Researcher: The target is gamma-glutamylcyclotransferase AIG2-like domain-containing protein: MLSLFVYGTLGPNRPNAHILENMGGTWATAYVHSELHAKGWGAALGFPGILLNENASTVQGFVFFSENLAQHWTMLDEFEGEGYVRSPVQATLIETGECINTWIYSLK

The starting binder is a nanobody, numbered sequentially along its chain: QWQLVESGGGLVQAGGSLRLSCTASGFTFSRYRMGWYRQTAGNEREWVALISRKGIAIYADSVKGRFTISRDNAKNTVYLQMNSLKPEDTAVYYCTALPSLFEYDDSDQYWGQGTPVTVSS

Predicted complex (target, then binder):
């Protein structure tokens, strides 16, 4: 089982959902414990993103489940690369309360 | 305040070509991924192409091999070269700028006002 937690425009019914949905898969609403930052790594005009922190409050988003993610990780990692890293994270599925191990692109 | 201004749209015969341009101001262009989306009446905006800061391009399946996205950071401009145009490519084309693919809020993504493209058969 492969999955990716997303926050922002890659979620379902969002402008970039097609990038993931073209792989074939399903969505679930979820949250992670992390710090949401309006600006990213290193610079005053850096990018927004998530810093993982198990003791932080929750950030709500979506988990995308797809058996085809393995074939696309290299492209996604290279495209997103600068400023972000693919990291393991625990997510809680809102509809079921199930805790799963998944991936997230977080701030370096 | 930021601005994205598209140009290059118009009427073209099927099989023809167009080149769209989008010029940015009011933000640090070289730090953003850039892209093109399109929308037909009654439908949601559809991804066409995205280009990373370093020039890595990804395309929707429907345009692969026909469209090429490129960027010129010195001119704060992103381009979409559209070849072998089909009537199905008829849409309003929107330029967009985004700080990342995965981890940002809607308010962090910028959209232009769009440039119409009509491909006649």

Modeller: All structures and binding outcomes here are computed predictions, not measurements.

Researcher: What's the predicted binding outcome of I to A at position 56?

Modeller: No meaningful shift. This CDR2 residue rests against the target's E78 as either isoleucine or alanine, and binder L50 gains a contact with target I19. The longer side chain appears dispensable. The starting design remains the parent, the best so far against which a mutant is judged.

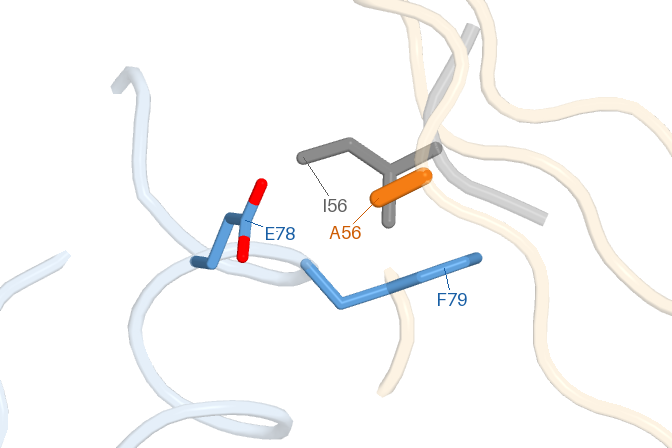
I to A at position 56 near target E78 and F79, with the old side chain gray, the new one orange and target residues blue. Only one of the repeated predictions is pictured each time, with dashes for its possible hydrogen bonds; the text follows the consensus of the predictions, so the two can differ.

Researcher: With I to L at position 58, is predicted binding stronger or weaker?

Modeller: Neither; about equal, so the parent stays. Both side chains reach from CDR2 to the target's M75 and F79. They share size and hydrophobicity, and this greasy helical surface seems indifferent to where they branch.

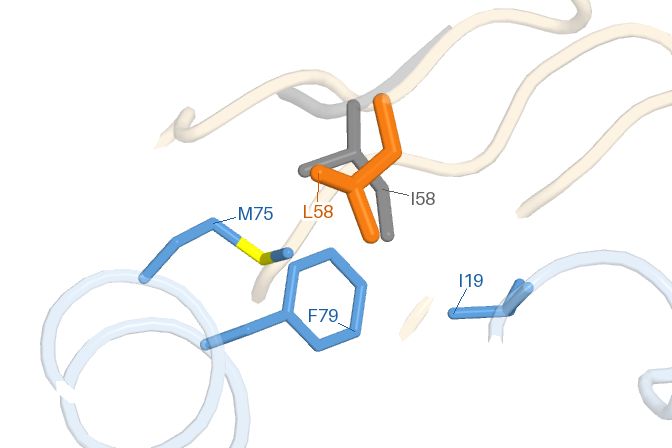
I to L at position 58, with target I19, M75 and F79.

Researcher: Is I to Y at position 51 predicted to reinforce the interaction?

Modeller: No, it is likely left as is. Either CDR2 residue only grazes the target's F79, so the ring adds little there. Binder R31 gains a contact with target W41, while binder D108 loses one with target P48. The mutation is not kept.

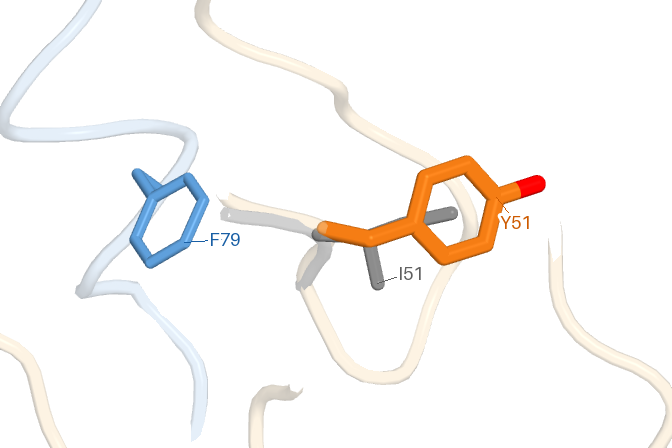
I to Y at position 51, with target F79.

Researcher: What's the verdict on L to R at position 101?

Modeller: Unfavorable: far weaker predicted binding. In the parent, this CDR3 leucine nestles against the target's L10 and F79, and its backbone hydrogen bonds to target E80. The mutant cannot be placed reliably, so its contacts are unknown. A long, charged side chain probably suits that hydrophobic spot poorly. L101 stays.

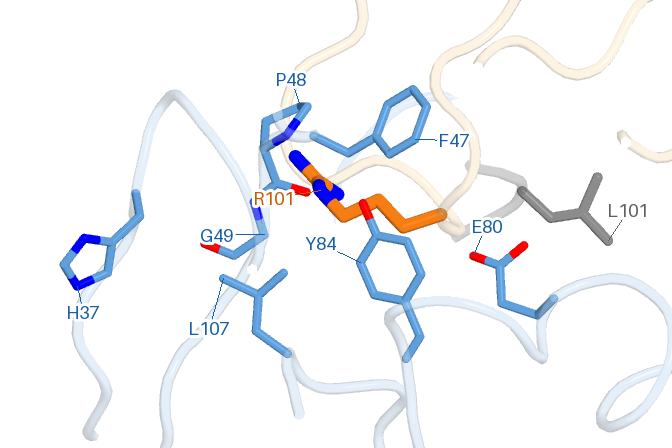
L to R at position 101, laid onto the parent's pose, with target F47, P48, E80 and Y84.

Researcher: Should the mutant with R to S at position 53 be expected to bind worse than the parent?

Modeller: No, it is predicted to bind better, and it becomes the parent. The CDR2 arginine forms a salt bridge with the target's E82, which serine hardly reaches. Elsewhere, binder S100 gains a hydrogen bond to target Y84, and binder L101 and F102 gain contacts with target N16 and Y84, respectively. Binder R33 loses its hydrogen bond to the target's E80 backbone, and contacts with target P15 and L4 also go. Giving up the salt bridge may let CDR3 settle more favorably.

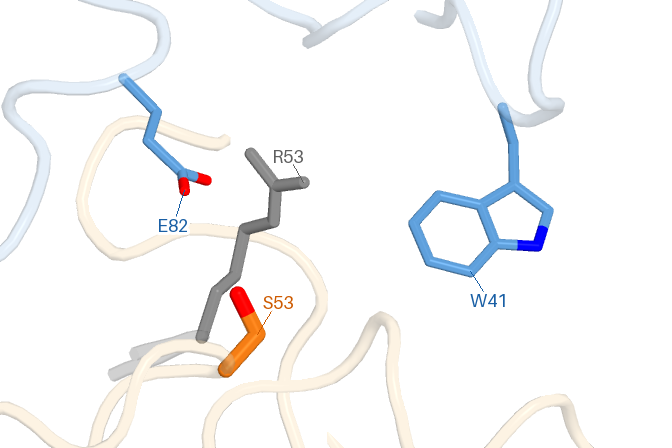
R to S at position 53, with target W41 and E82.

Researcher: What is the expected outcome of R to W at position 33?

Modeller: Greatly diminished binding is expected, so the parent stays. R33, in CDR1, lies against the target's F79 and pairs with the charge of its E80. The tryptophan mutant has no dependable binding geometry. Its broad, rigid ring may not fit where a flexible chain does.

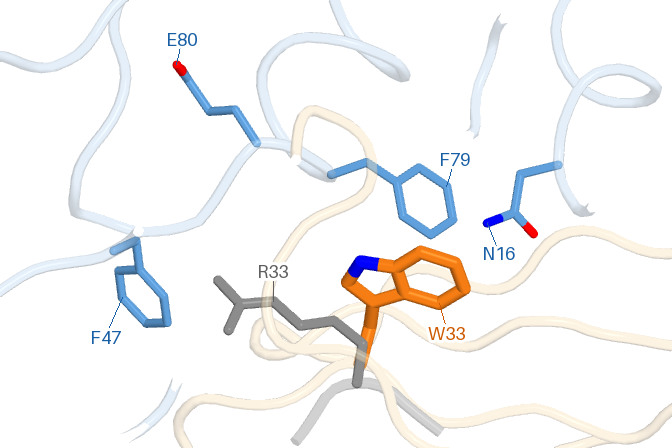
R to W at position 33, with target N16, F47, F79 and E80.

Researcher: What's the outcome of combining S to F at position 52, K to N at 54, I to W at 56 and Q to T at 109?

Modeller: A large reduction in predicted binding, and none is kept. In the parent's CDR2, S52 touches target F79, K54 touches target E82, and I56 touches target E78 and F79. Q109, in CDR3, hydrogen bonds to target N16. The mutant's placement is uncertain. Two new aromatic side chains might crowd the target's F79, but the loss cannot be assigned to any one mutation.

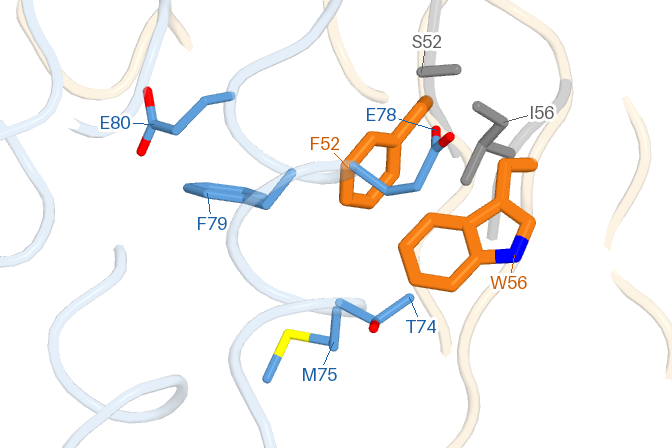
I to W at position 56 and S to F at position 52, with target M75, E78 and F79.

Researcher: Is the prediction stronger or weaker for R to L at position 33?

Modeller: Neither; about equal, and the parent stays. Leucine keeps the contact with target F79 but gives up the salt bridge to target E80. Among other shifts, binder R31 gains a salt bridge to target E82, which may compensate. Position 33 apparently does not need a positive charge, which points to bulk as tryptophan's problem.

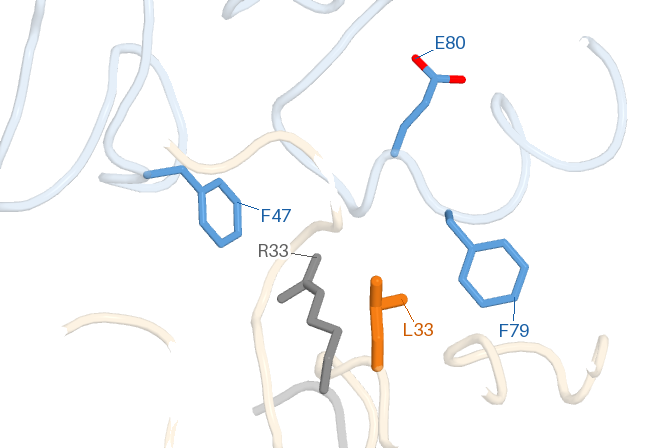
R to L at position 33, with target F47, F79 and E80.

Researcher: Is the modelled interaction reinforced by Y to R at position 32, I to V at 51, S to F at 52 and L to D at 101 together?

Modeller: No, it is predicted to be severely undermined, and the set is dropped. In the parent, CDR1's Y32 meets target W41, while binder S52 touches target F79 and binder I51 only skims it. Binder L101 sits among target L10, N16, I19, F79 and E80. No trustworthy arrangement emerges for the mutant. Burying aspartate beside hydrophobic residues and a glutamate is plausibly costly, though the other mutations may contribute.

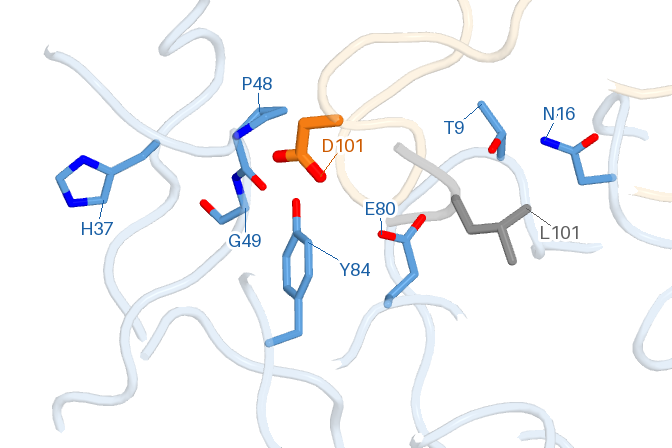
L to D at position 101, laid onto the parent's pose, with target T9, N16, E80 and Y84.

Researcher: What's the verdict on L to Y at position 101?

Modeller: Unfavorable: much weaker predicted binding, with no reliable placement from which to read new contacts. Tyrosine is uncharged, but it brings a wider ring and a polar hydroxyl to where leucine fits against target L10, I19 and F79. Together with arginine's result, that suggests a preference for a modest aliphatic side chain. The parent keeps leucine.

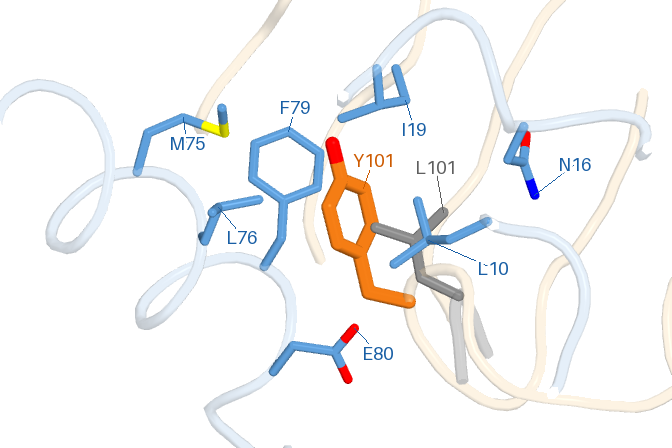
L to Y at position 101, with target L10, I19, L76 and F79.

Researcher: Take R to D at position 33, I to A at 56, A to T at 57 and E to G at 103. Is that mutant expected to bind worse than the parent?

Modeller: No, it is predicted to bind better, and all four mutations pass into the new parent. Binder D33 still touches target F79, but the salt bridge to target E80 gives way to neighboring like charges. Binder A56 keeps target F79 and lets go of target E78, while position 57 in CDR2 has no steady contact before or after. In CDR3, E103 has a backbone hydrogen bond to target T9 and a contact with target P48, whereas glycine only brushes that region. These contacts do not explain the gain, and no single mutation can take the credit.

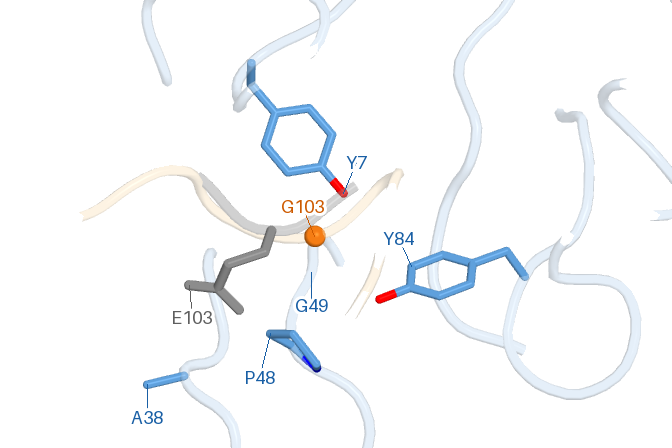
E to G at position 103, with target Y7, P48, G49 and Y84.

Researcher: What is the expected outcome of T to V at position 57?

Modeller: Predicted binding is essentially unchanged, so T57 stays. Neither residue holds a contact with the target, which may be why trading a hydroxyl for a methyl matters little. Binder D106 gains packing against target R14, while binder K54 loses it against target E82.

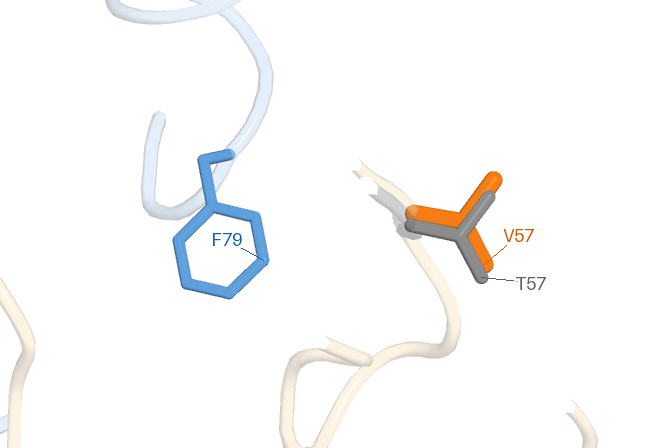
T to V at position 57, with target F79.

Researcher: What's the outcome of D to Y at position 33?

Modeller: A large reduction in predicted binding, so D33 stays. Tyrosine removes the like-charge pairing, lies against target F79 and E80, and hydrogen bonds to both their backbones. Yet despite further gains in CDR3, target Y84 loses its hydrogen bond with binder S100 and its packing with binder F102. As with tryptophan, a large ring here may disturb the wider fit, however attractive its local contacts look.

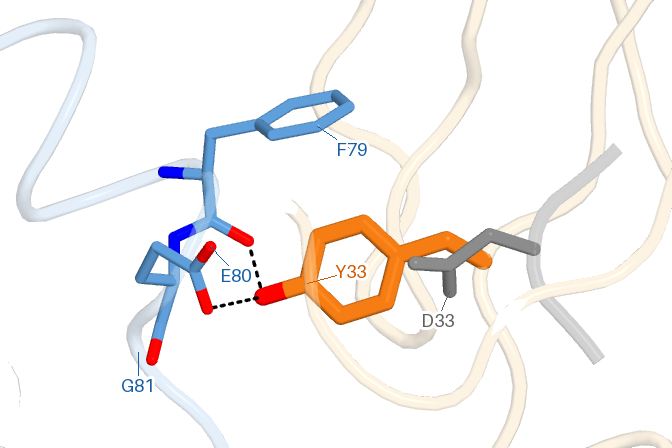
D to Y at position 33, with target F79, E80 and G81.

Researcher: Does R to K at position 31 make predicted binding stronger or weaker?

Modeller: Neither; about equal. The CDR1 arginine scarcely reaches the target's L45, and lysine has no lasting contact. The charge is preserved and little contact is at stake, which fits a neutral result. The parent is unchanged.

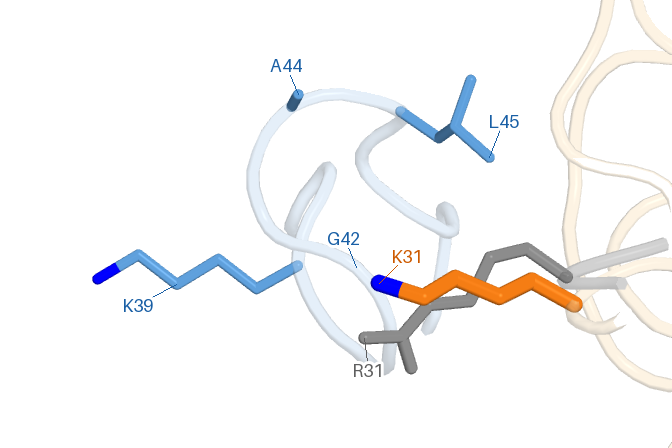
R to K at position 31, with target K39, G42, A44 and L45.

Researcher: Is S to P at position 100 expected to reinforce the interaction?

Modeller: No, it is predicted to undermine it. Both residues sit in CDR3 against target P48 and Y84, but proline lacks the hydroxyl that hydrogen bonds to that tyrosine. This loss, perhaps with proline's restricted backbone, seems to outweigh a new contact between binder L50 and target I19. S100 stays.

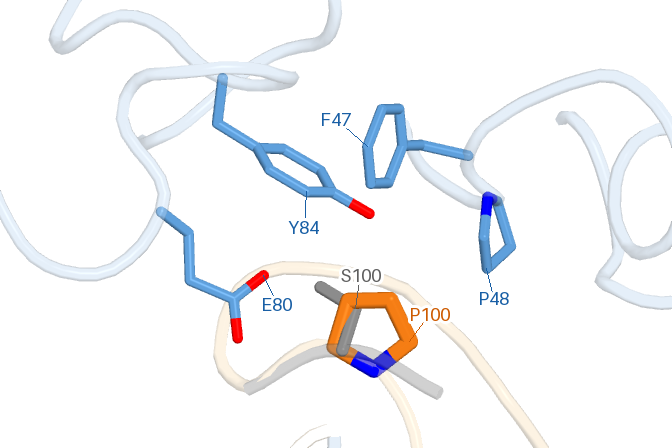
S to P at position 100, with target F47, P48, E80 and Y84.

Researcher: What's the verdict on P to W at position 99?

Modeller: Favorable: stronger predicted binding, making this the new parent. The CDR3 proline only just meets target K39, whereas tryptophan rests against both K39 and P48 of the target. Lysine's hydrocarbon stem and proline's ring are good partners for an aromatic face. New hydrogen bonds also link binder S52 to the target's F79 backbone, and binder S100 and the F102 backbone to target E80. Both the added packing and a loop freed from proline may help.

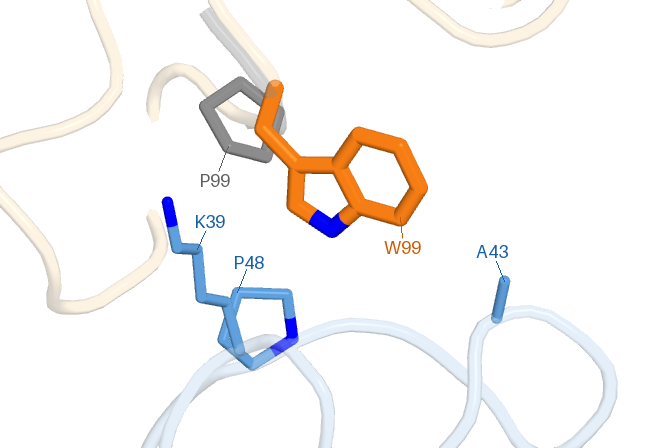
P to W at position 99, with target K39, A43 and P48.

Researcher: On this parent, is I to Y at position 51 expected to bind worse?

Modeller: Yes, it is predicted to be far worse, and I51 stays. Isoleucine's faint contact with target F79 disappears, and although binder W111 gains a contact with target P15, binder S100 and F102 lose their hydrogen bonds to target E80. The effect looks indirect. The same mutation is neutral in the starting design, so tolerance here appears to depend on the surrounding sequence.

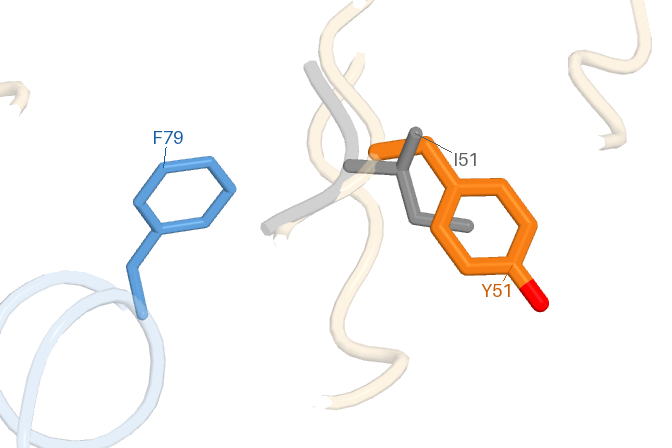
I to Y at position 51, with target F79.

Researcher: What is the expected outcome of R to L at position 31?

Modeller: Greatly diminished binding is expected, so R31 stays. Neither residue has a steady target contact, but the hydrogen bonds from binder S100 and F102 to target E80 are again lost. Lysine is tolerated in the previous parent, so a charged or polar residue may help this loop, though the contacts at position 31 do not explain the result.

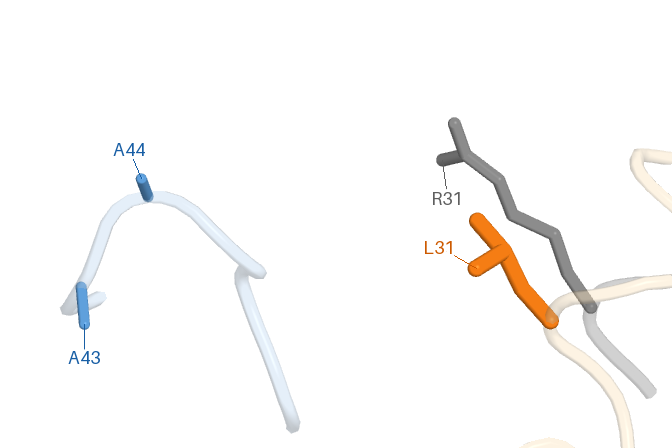
R to L at position 31, with target A43 and A44.

Researcher: Which design is best overall?

Modeller: It carries R to D at position 33, R to S at 53, I to A at 56, A to T at 57, P to W at 99 and E to G at 103. It is predicted to bind far better than the start, with moderate confidence in its interface. Its sequence is: QWQLVESGGGLVQAGGSLRLSCTASGFTFSRYDMGWYRQTAGNEREWVALISSKGATIYADSVKGRFTISRDNAKNTVYLQMNSLKPEDTAVYYCTALWSLFGYDDSDQYWGQGTPVTVSS

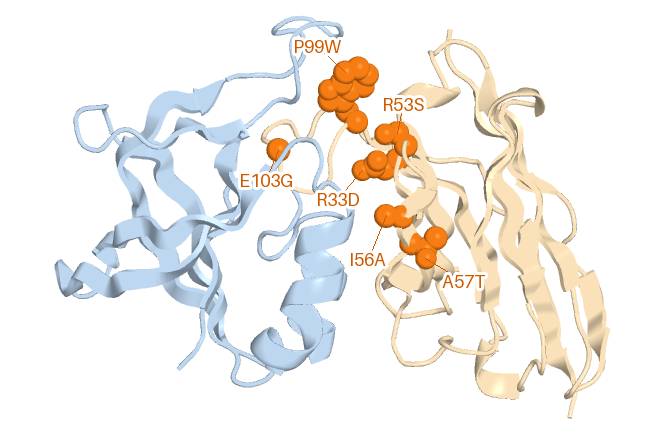
The final complex, with the target pale blue, the binder pale orange and side chains that differ from the start as orange spheres.

Researcher: What does this target want from a binder?

Modeller: The predictions favor an interface centered on CDR3. That means tryptophan at 99 against target K39 and P48, a small hydroxyl-bearing residue at 100 for target E80 and Y84, and leucine at 101 among target L10, I19 and F79. Binder F102 fills the space by target L10, L76, Y84 and Y105, framework W47 covers target H18 and I19, and binder D106 and D108 pair with target R14 and K39, though no mutant tests those four positions.

Around the target's F79, the predictions favor small or aliphatic binder residues: serine at 52, alanine or isoleucine at 56, and isoleucine or leucine at 58. They prefer serine to arginine at 53, and need no salt bridge from either 33 or 53.

They disfavor large aromatic rings at 33, proline at 100, and arginine or tyrosine at 101. In the final design they also disfavor tyrosine at 51 and leucine at 31, which make no steady target contact themselves but coincide with the loss of CDR3's hydrogen bonds to target E80.